Mutating a minibinder against a bacterial carrier domain

The target was a carrier domain-containing protein from Actinomycetota, possibly just one domain of it. Its binding site spanned helices and adjoining loops, mixing hydrophobic side chains with many acidic ones. The binder was a 94-residue helical miniprotein. All structures and binding effects here were predicted by computation rather than measured.

Target sequence: MSNVLTDHTIKTLLVAVGADPAIETTDFDASFEDLDLDSLARAEFAARVREATGVDVEDRLDPTVTPSAVRRMVLDQLSTVDG

Starting binder: SEEELRREAEEMLRLVKARRGKREELKRAIENPSSDQRSAFAVYERLERALDELSEEEVVEMLVRLFGKAKESDIERLLKALREIIREFERRAQ

The predicted pose of the binder on its target:
Amino acid sequence: MSNVLTDHTIKTLLVAVGADPAIETTDFDASFEDLDLDSLARAEFAARVREATGVDVEDRLDPTVTPSAVRRMVLDQLSTVDG
Amino acid sequence: SEEELRREAEEMLRLVKARRGKREELKRAIENPSSDQRSAFAVYERLERALDELSEEEVVEMLVRLFGKAKESDIERLLKALREIIREFERRAQ
Repeated sequence: MSNVLTDHTIKTLLVAVGADPAIETTDFDASFEDLDLDSLARAEFAARVREATGVDVEDRLDPTVTPSAVRRMVLDQLSTVDG
Repeated sequence: SEEELRREAEEMLRLVKARRGKREELKRAIENPSSDQRSAFAVYERLERALDELSEEEVVEMLVRLFGKAKESDIERLLKALREIIREFERRAQ
């Protein structure tokens, strides 16, 4: 489903882990480090992504990853159906 | 240090339980929260919601799993931020 991680959902998850509620979609190209989201925030974000999508991205989240990249990872994983 | 992670999780749960239902008042005590304080509020909110659906032991296990995935220094910063929020809330209540 193409709407699994909409901009609204990504913002909701980012705010839920401590991001500034005023963030905009252009901030989705900033790294977790630039957004001041530390290892605890990244772990919580991954857990919430797993709850929302069924896809576990925790192993792939380092400080330089961006929310946009996470959405790509999830969409790629969901589109990998039968190999 | 799994025993330490459990103690930290139990401490956080204790702090949240003592102030259950006061999240908005705690937020009002801090005008311009730092990133650490925003993160502490986020975990606080998750714990409040979890207590509505899970036993206290299940909530502690959830926190231990979360804390086990993070750097210890980041957990220490979260707890420090939460204690700062509570201290400020209590000062304003006097």

Each mutant was made from, and compared with, the parent sequence, meaning the best design up to that point.

1. With alanine 42 to asparagine, leucine 66 to arginine, aspartate 74 to asparagine and arginine 77 to glutamine, the binder's predicted hold loosened greatly. No reliable complex emerged. Ala42 had rested on target Val17, and Leu66 on target Leu40, Ala43 and Glu44, while Asp74 hydrogen-bonded to target Ser39 and Arg77 formed a salt bridge with target Asp38. Hydrophobic and polar contacts changed together, so the cause could not be isolated.

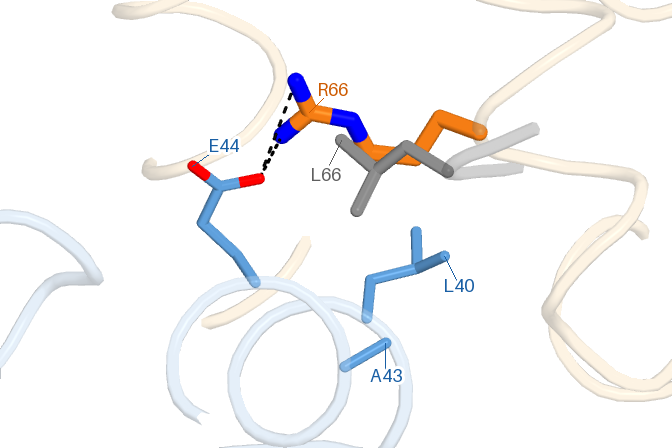
Leucine 66 to arginine beside target Leu40, Ala43 and Glu44, with the old side chain gray, the new one orange and target residues blue. Throughout, dashed lines are the polar contacts of just the one model drawn; some don't hold up in repeat predictions, and the text doesn't count them.

2. The predicted effect of methionine 62 to arginine on binding was negative. Neither side chain, on helix 4, touched the target consistently. Binder Ser39 gained a hydrogen bond to the backbone of target Val17, so the contacts did not explain the decline.

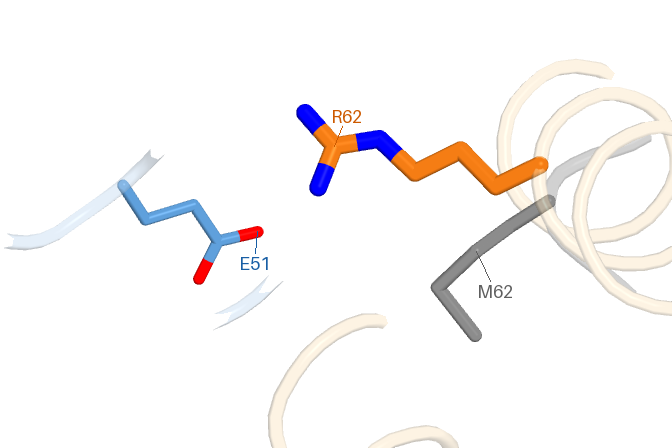
Methionine 62 to arginine, with target Glu51.

3. Alanine 81 to glycine, compared with the parent sequence, produced looser predicted binding. Neither residue made a lasting target contact. Glycine's flexibility disfavors helices, so it may have destabilized helix 5.

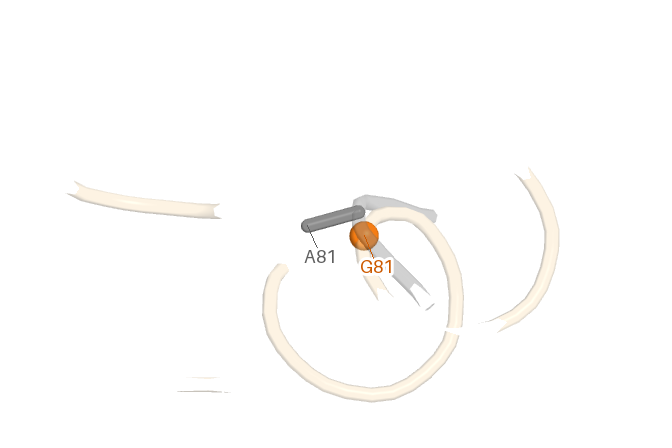
Alanine 81 to glycine, with no target residue close enough to draw.

4. In the mutant combining serine 35 to valine and phenylalanine 67 to serine, predicted affinity fell sharply. Its placement on the target was uncertain. Ser35 had hydrogen-bonded to the backbone of target Asp36, which valine's side chain cannot do, and Phe67 had covered target Leu40, for which serine is small and polar. Either loss could have mattered.

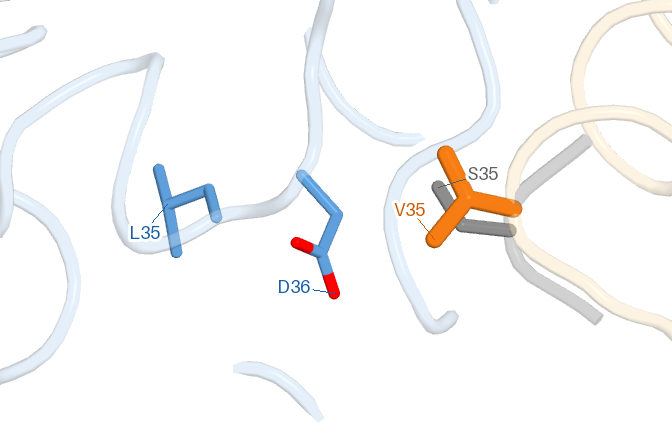
Serine 35 to valine, laid onto the parent's pose, with target Leu35 and Asp36.

5. With serine 39 to glutamine, arginine 46 to leucine, arginine 49 to glutamate and lysine 71 to aspartate, the predicted hold tightened. On helix 3, Ser39 had only grazed target Val17 and Gly18, whereas the longer Gln39 hydrogen-bonded to the backbone of target Asp36. Leu46 still lay against target Glu44, giving up arginine's salt bridges to Glu44 and Glu51 but also its likely repulsion from target Arg48. Position 49 made no steady contact either way. In the loop, Asp71 kept the backbone hydrogen bond to target Ser39 and added packing against it. No single mutation could be credited, and all four entered the parent sequence.

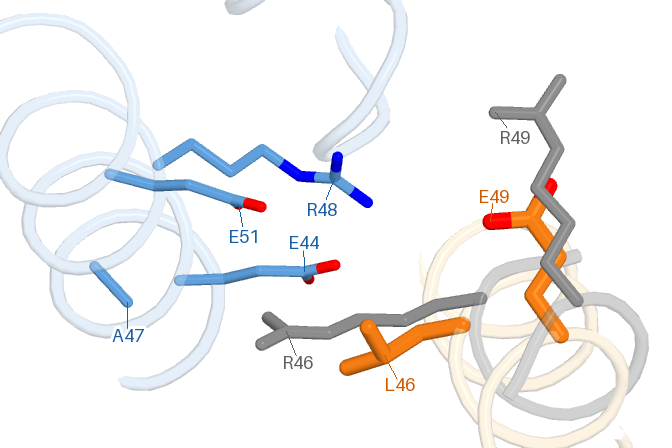
Arginine 46 to leucine and arginine 49 to glutamate, with target Glu44, Ala47, Arg48 and Glu51.

6. The computed effect of leucine 66 to methionine, aspartate 71 to isoleucine, aspartate 74 to glutamine and arginine 77 to glutamine was strongly negative. No dependable binding mode was found. As in mutant 1, positions 66, 74 and 77 changed together, and Arg77's salt bridge to target Asp38 became impossible. Methionine stayed hydrophobic, hinting that the changes around target Asp38 and Ser39 contributed, though its different shape could also have hurt.

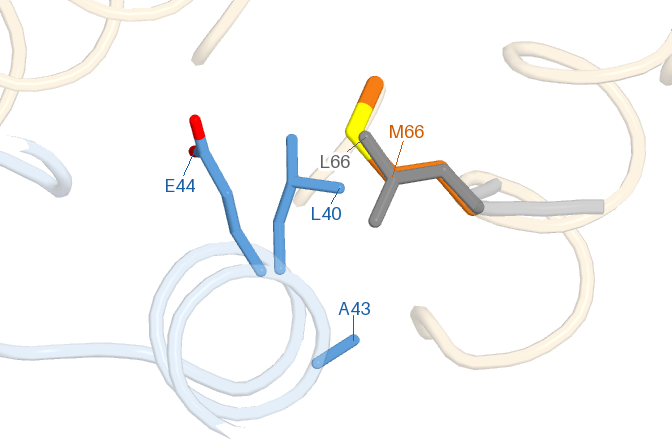
Leucine 66 to methionine, laid onto the parent's pose, with target Leu40, Ala43 and Glu44.

7. Glutamine 39 to phenylalanine, phenylalanine 67 to glutamine, aspartate 71 to glutamate and aspartate 74 to glutamate together produced much looser predicted binding. The complex could not be modelled confidently. Phe39 could not make glutamine's hydrogen bond, Gln67 offered a polar group in place of the ring on target Leu40, and the longer acids may have fitted poorly around target Ser39.

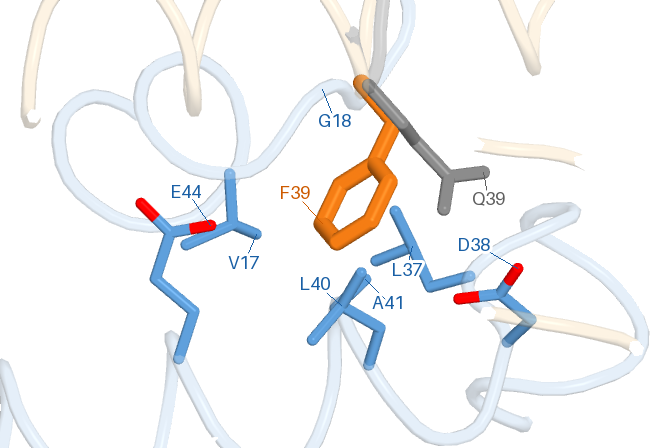
Glutamine 39 to phenylalanine, laid onto the parent's pose, with target Val17, Gly18, Leu37, Asp38 and Ala41.

8. For glutamine 39 to isoleucine, predicted affinity increased. Ile39 packed against target Ala41 instead of hydrogen-bonding to the backbone of target Asp36. Binder Ser35 also lost its hydrogen bond to that backbone, and binder Asp36 came near the like-charged target Asp38. A compact hydrophobic contact apparently outweighed these costs. This mutant became the parent sequence.

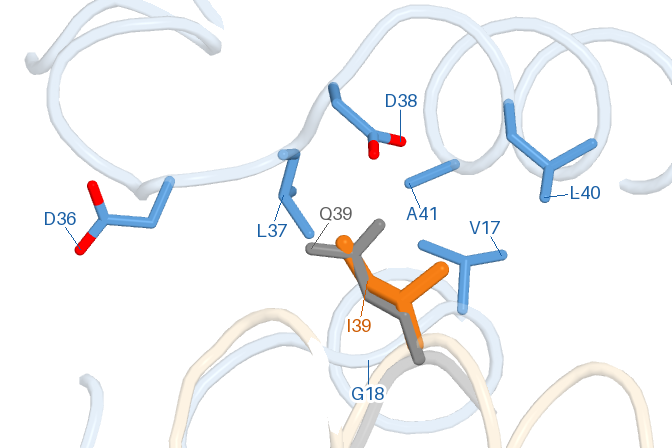
Glutamine 39 to isoleucine, with target Val17, Asp36, Leu40 and Ala41.

9. With leucine 66 to threonine and lysine 69 to asparagine, the modelled hold loosened. The shorter Thr66 lost target Leu40 and only brushed Ala43 and Glu44. Asn69 still touched target Glu58, but a neutral hydrogen bond replaced lysine's salt bridge. Both helix 4 changes plausibly contributed.

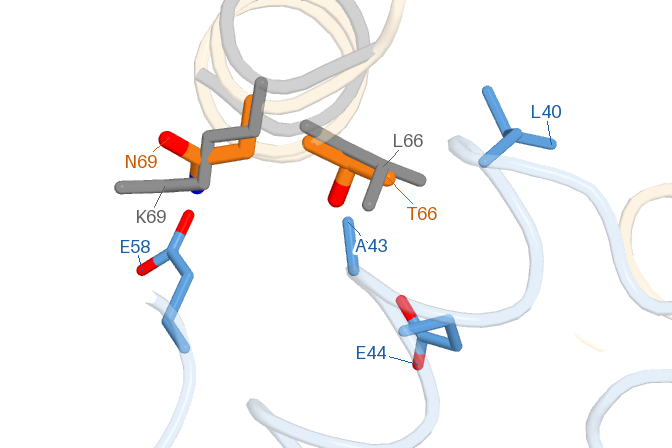
Lysine 69 to asparagine and leucine 66 to threonine, with target Leu40, Ala43, Glu44 and Glu58.

10. The predicted effect of arginine 38 to glutamine with isoleucine 39 to tyrosine was severely negative. No trustworthy arrangement resulted. Arg38 had lain along the target's loop from Gly18 to Asp20, hydrogen-bonding to the Gly18 backbone. Glutamine is shorter and uncharged, and tyrosine may have been too bulky beside target Ala41.

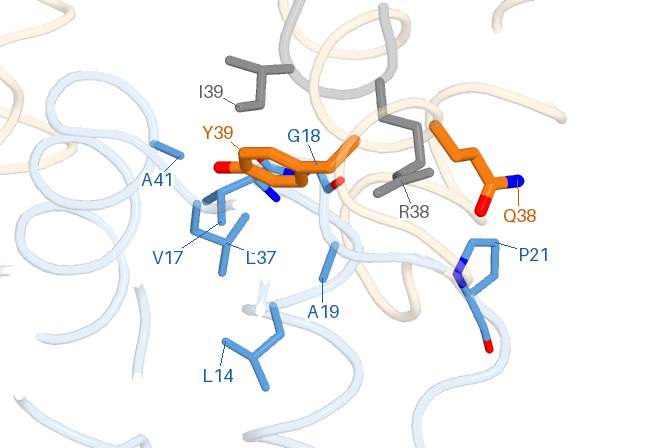
Arginine 38 to glutamine and isoleucine 39 to tyrosine, laid onto the parent's pose, with target Val17, Gly18, Ala19 and Ala41.

11. Leucine 46 to isoleucine produced roughly equivalent predicted binding. In this parent, Leu46 only skimmed target Glu44 and Arg48. Ile46 settled against Glu44, and binder Ile39 added contact with target Asp38, but extra packing on charged residues apparently offered little. Leucine was kept.

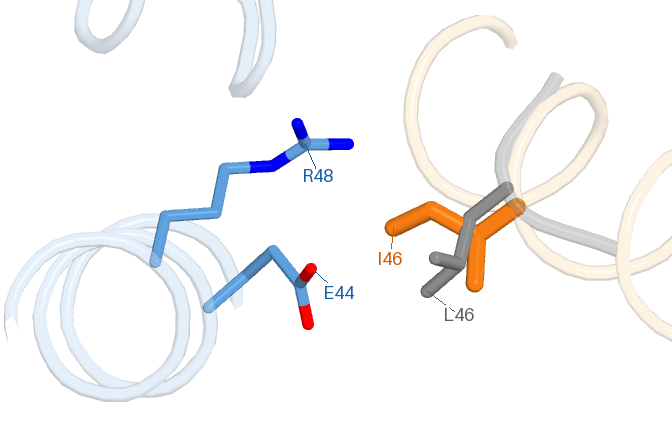
Leucine 46 to isoleucine, with target Glu44 and Arg48.

12. In the mutant combining valine 43 to isoleucine and leucine 78 to alanine, computed affinity increased. Val43 had scarcely reached target Glu44, whereas the larger Ile43 packed on target Leu40. Position 78 withdrew to a marginal contact with that same leucine, and binder Lys69 gained a salt bridge to target Asp59. Helix 3 seemingly took over packing from helix 5, although neither mutation was tested alone. Both joined the parent sequence.

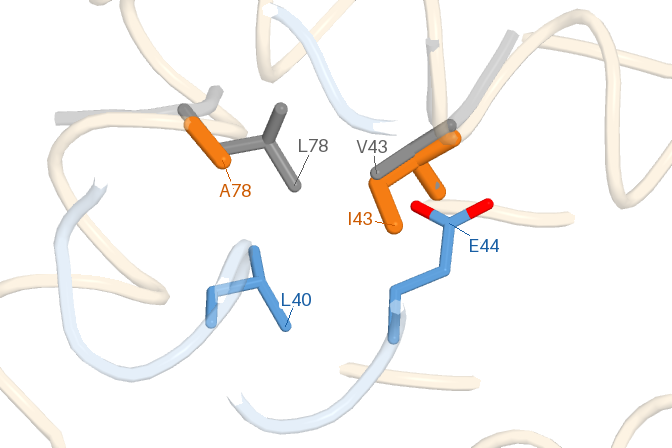
Valine 43 to isoleucine and leucine 78 to alanine, with target Leu40 and Glu44.

13. With leucine 46 to isoleucine, phenylalanine 67 to methionine, lysine 69 to tyrosine and aspartate 71 to glutamate, the predicted hold weakened drastically. The binder had no convincing position on the target. Ile46 had been neutral earlier, so suspicion fell on removing the ring against target Leu40, the positive charge facing target Glu58 and Asp59, or the short acid against target Ser39.

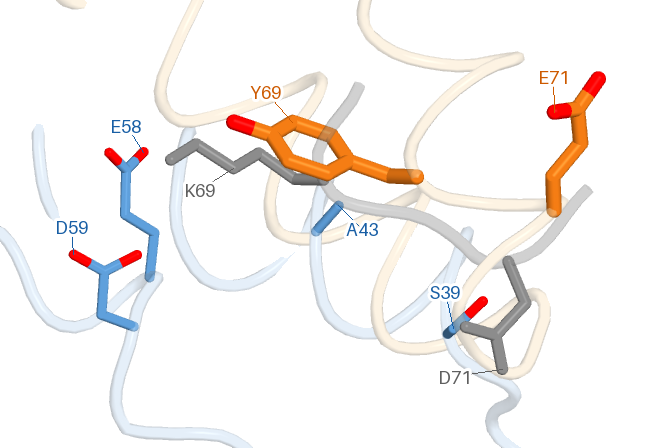
Lysine 69 to tyrosine and aspartate 71 to glutamate, laid onto the parent's pose, with target Ser39, Glu58 and Asp59.

14. The modelled effect of isoleucine 39 to glutamate with alanine 78 to tyrosine was strongly negative. No reliable complex formed. Glu39 replaced the hydrophobic partner of target Ala41 with a negative charge in an acidic neighborhood, and Tyr78 may have crowded target Leu40.

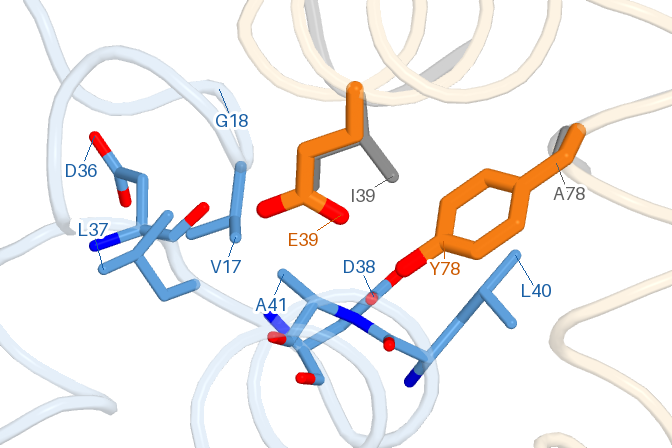
Isoleucine 39 to glutamate and alanine 78 to tyrosine, laid onto the parent's pose, with target Asp36, Asp38, Leu40 and Ala41.

15. Arginine 38 to isoleucine produced far looser predicted binding. Ile38 still touched target Gly18 but lost the hydrogen bond to its backbone and the contact with target Asp20. This lone mutation suggested that the loop needed arginine's reach and hydrogen-bond donors, consistent with mutant 10.

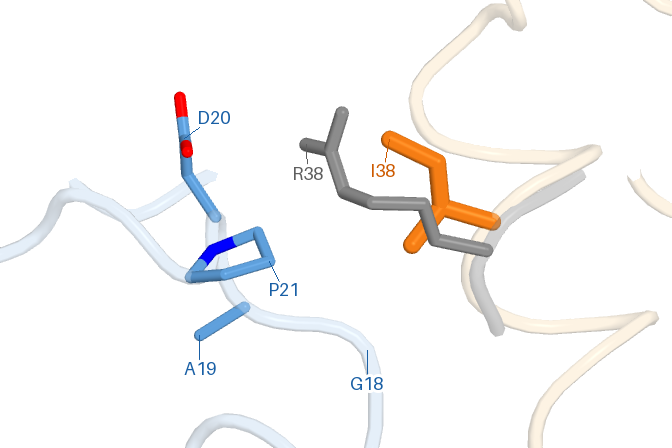
Arginine 38 to isoleucine, with target Gly18, Ala19, Asp20 and Pro21.

16. For arginine 38 to glycine, alanine 42 to aspartate, phenylalanine 67 to alanine and isoleucine 75 to valine, predicted affinity dropped steeply. The pose was unresolved. Given mutant 15, losing Arg38 might have sufficed. The mutant also put a charge where Ala42 had met target Val17, and shortened both Phe67, which covered target Leu40, and Ile75, which grazed it.

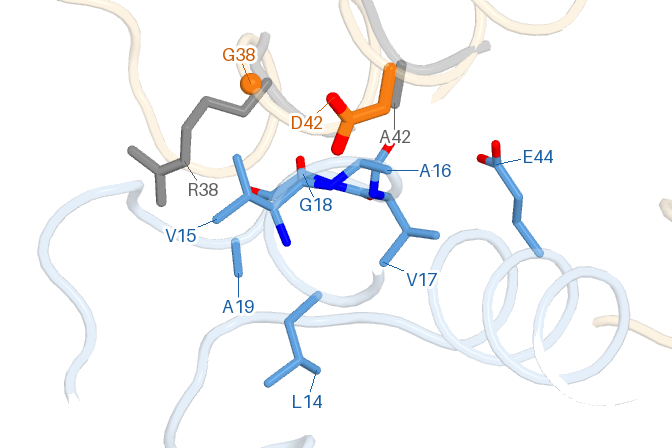
Alanine 42 to aspartate and arginine 38 to glycine, laid onto the parent's pose, with target Val17, Gly18, Ala19 and Glu44.

17. With alanine 70 to glutamine, the predicted hold loosened greatly. This mutation alone left no credible binding mode. Ala70, in the loop between helices 4 and 5, had nestled against target Ser39 and Leu40, where there was probably no room for glutamine.

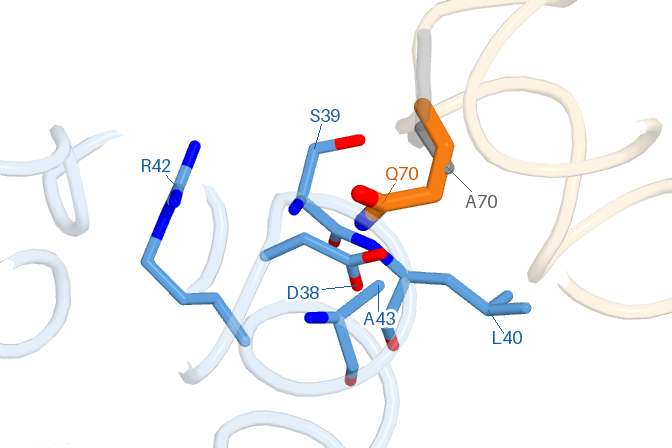
Alanine 70 to glutamine, laid onto the parent's pose, with target Asp38, Ser39, Leu40, Arg42 and Ala43.

The best design overall was mutant 12, with a confidently modelled interface and far better predicted binding than the start. It carried Ile39, Ile43, Leu46, Glu49, Asp71 and Ala78.

Final binder: SEEELRREAEEMLRLVKARRGKREELKRAIENPSSDQRIAFAIYELLEEALDELSEEEVVEMLVRLFGKADESDIERALKALREIIREFERRAQ

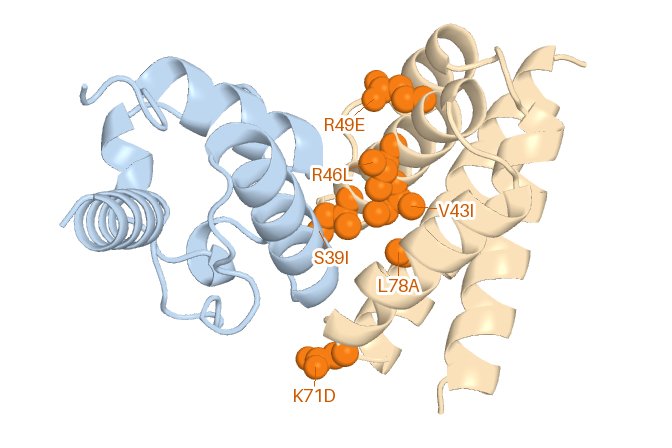
The final complex, with the target pale blue, the binder pale orange and side chains that differ from the start as orange spheres.

The predictions favored hydrophobic cover for target Leu40, supplied by binder Ile43, Leu66, Phe67 and Ala70, with Ile39 on target Ala41 and Ala42 on target Val17. Polar partners surrounded this patch: binder Arg38 for the target's Gly18 loop, Lys69 for Glu58 and Asp59, Arg77 for Asp38, and Asp71 and Asp74 for Ser39. Single mutations most clearly supported isoleucine at 39, long, hydrogen-bonding arginine at 38 and small alanine at 70, while position 46 accepted leucine or isoleucine. Away from the contacts, the predictions disfavored arginine at 62 and glycine at 81. Less certainly, because the evidence came from combined mutations, they argued against aromatic or acidic residues at 39, polar ones at 42, 66 and 67, a bulky ring at 78, replacing Asp74, and removing the positive charge at 69 or 77.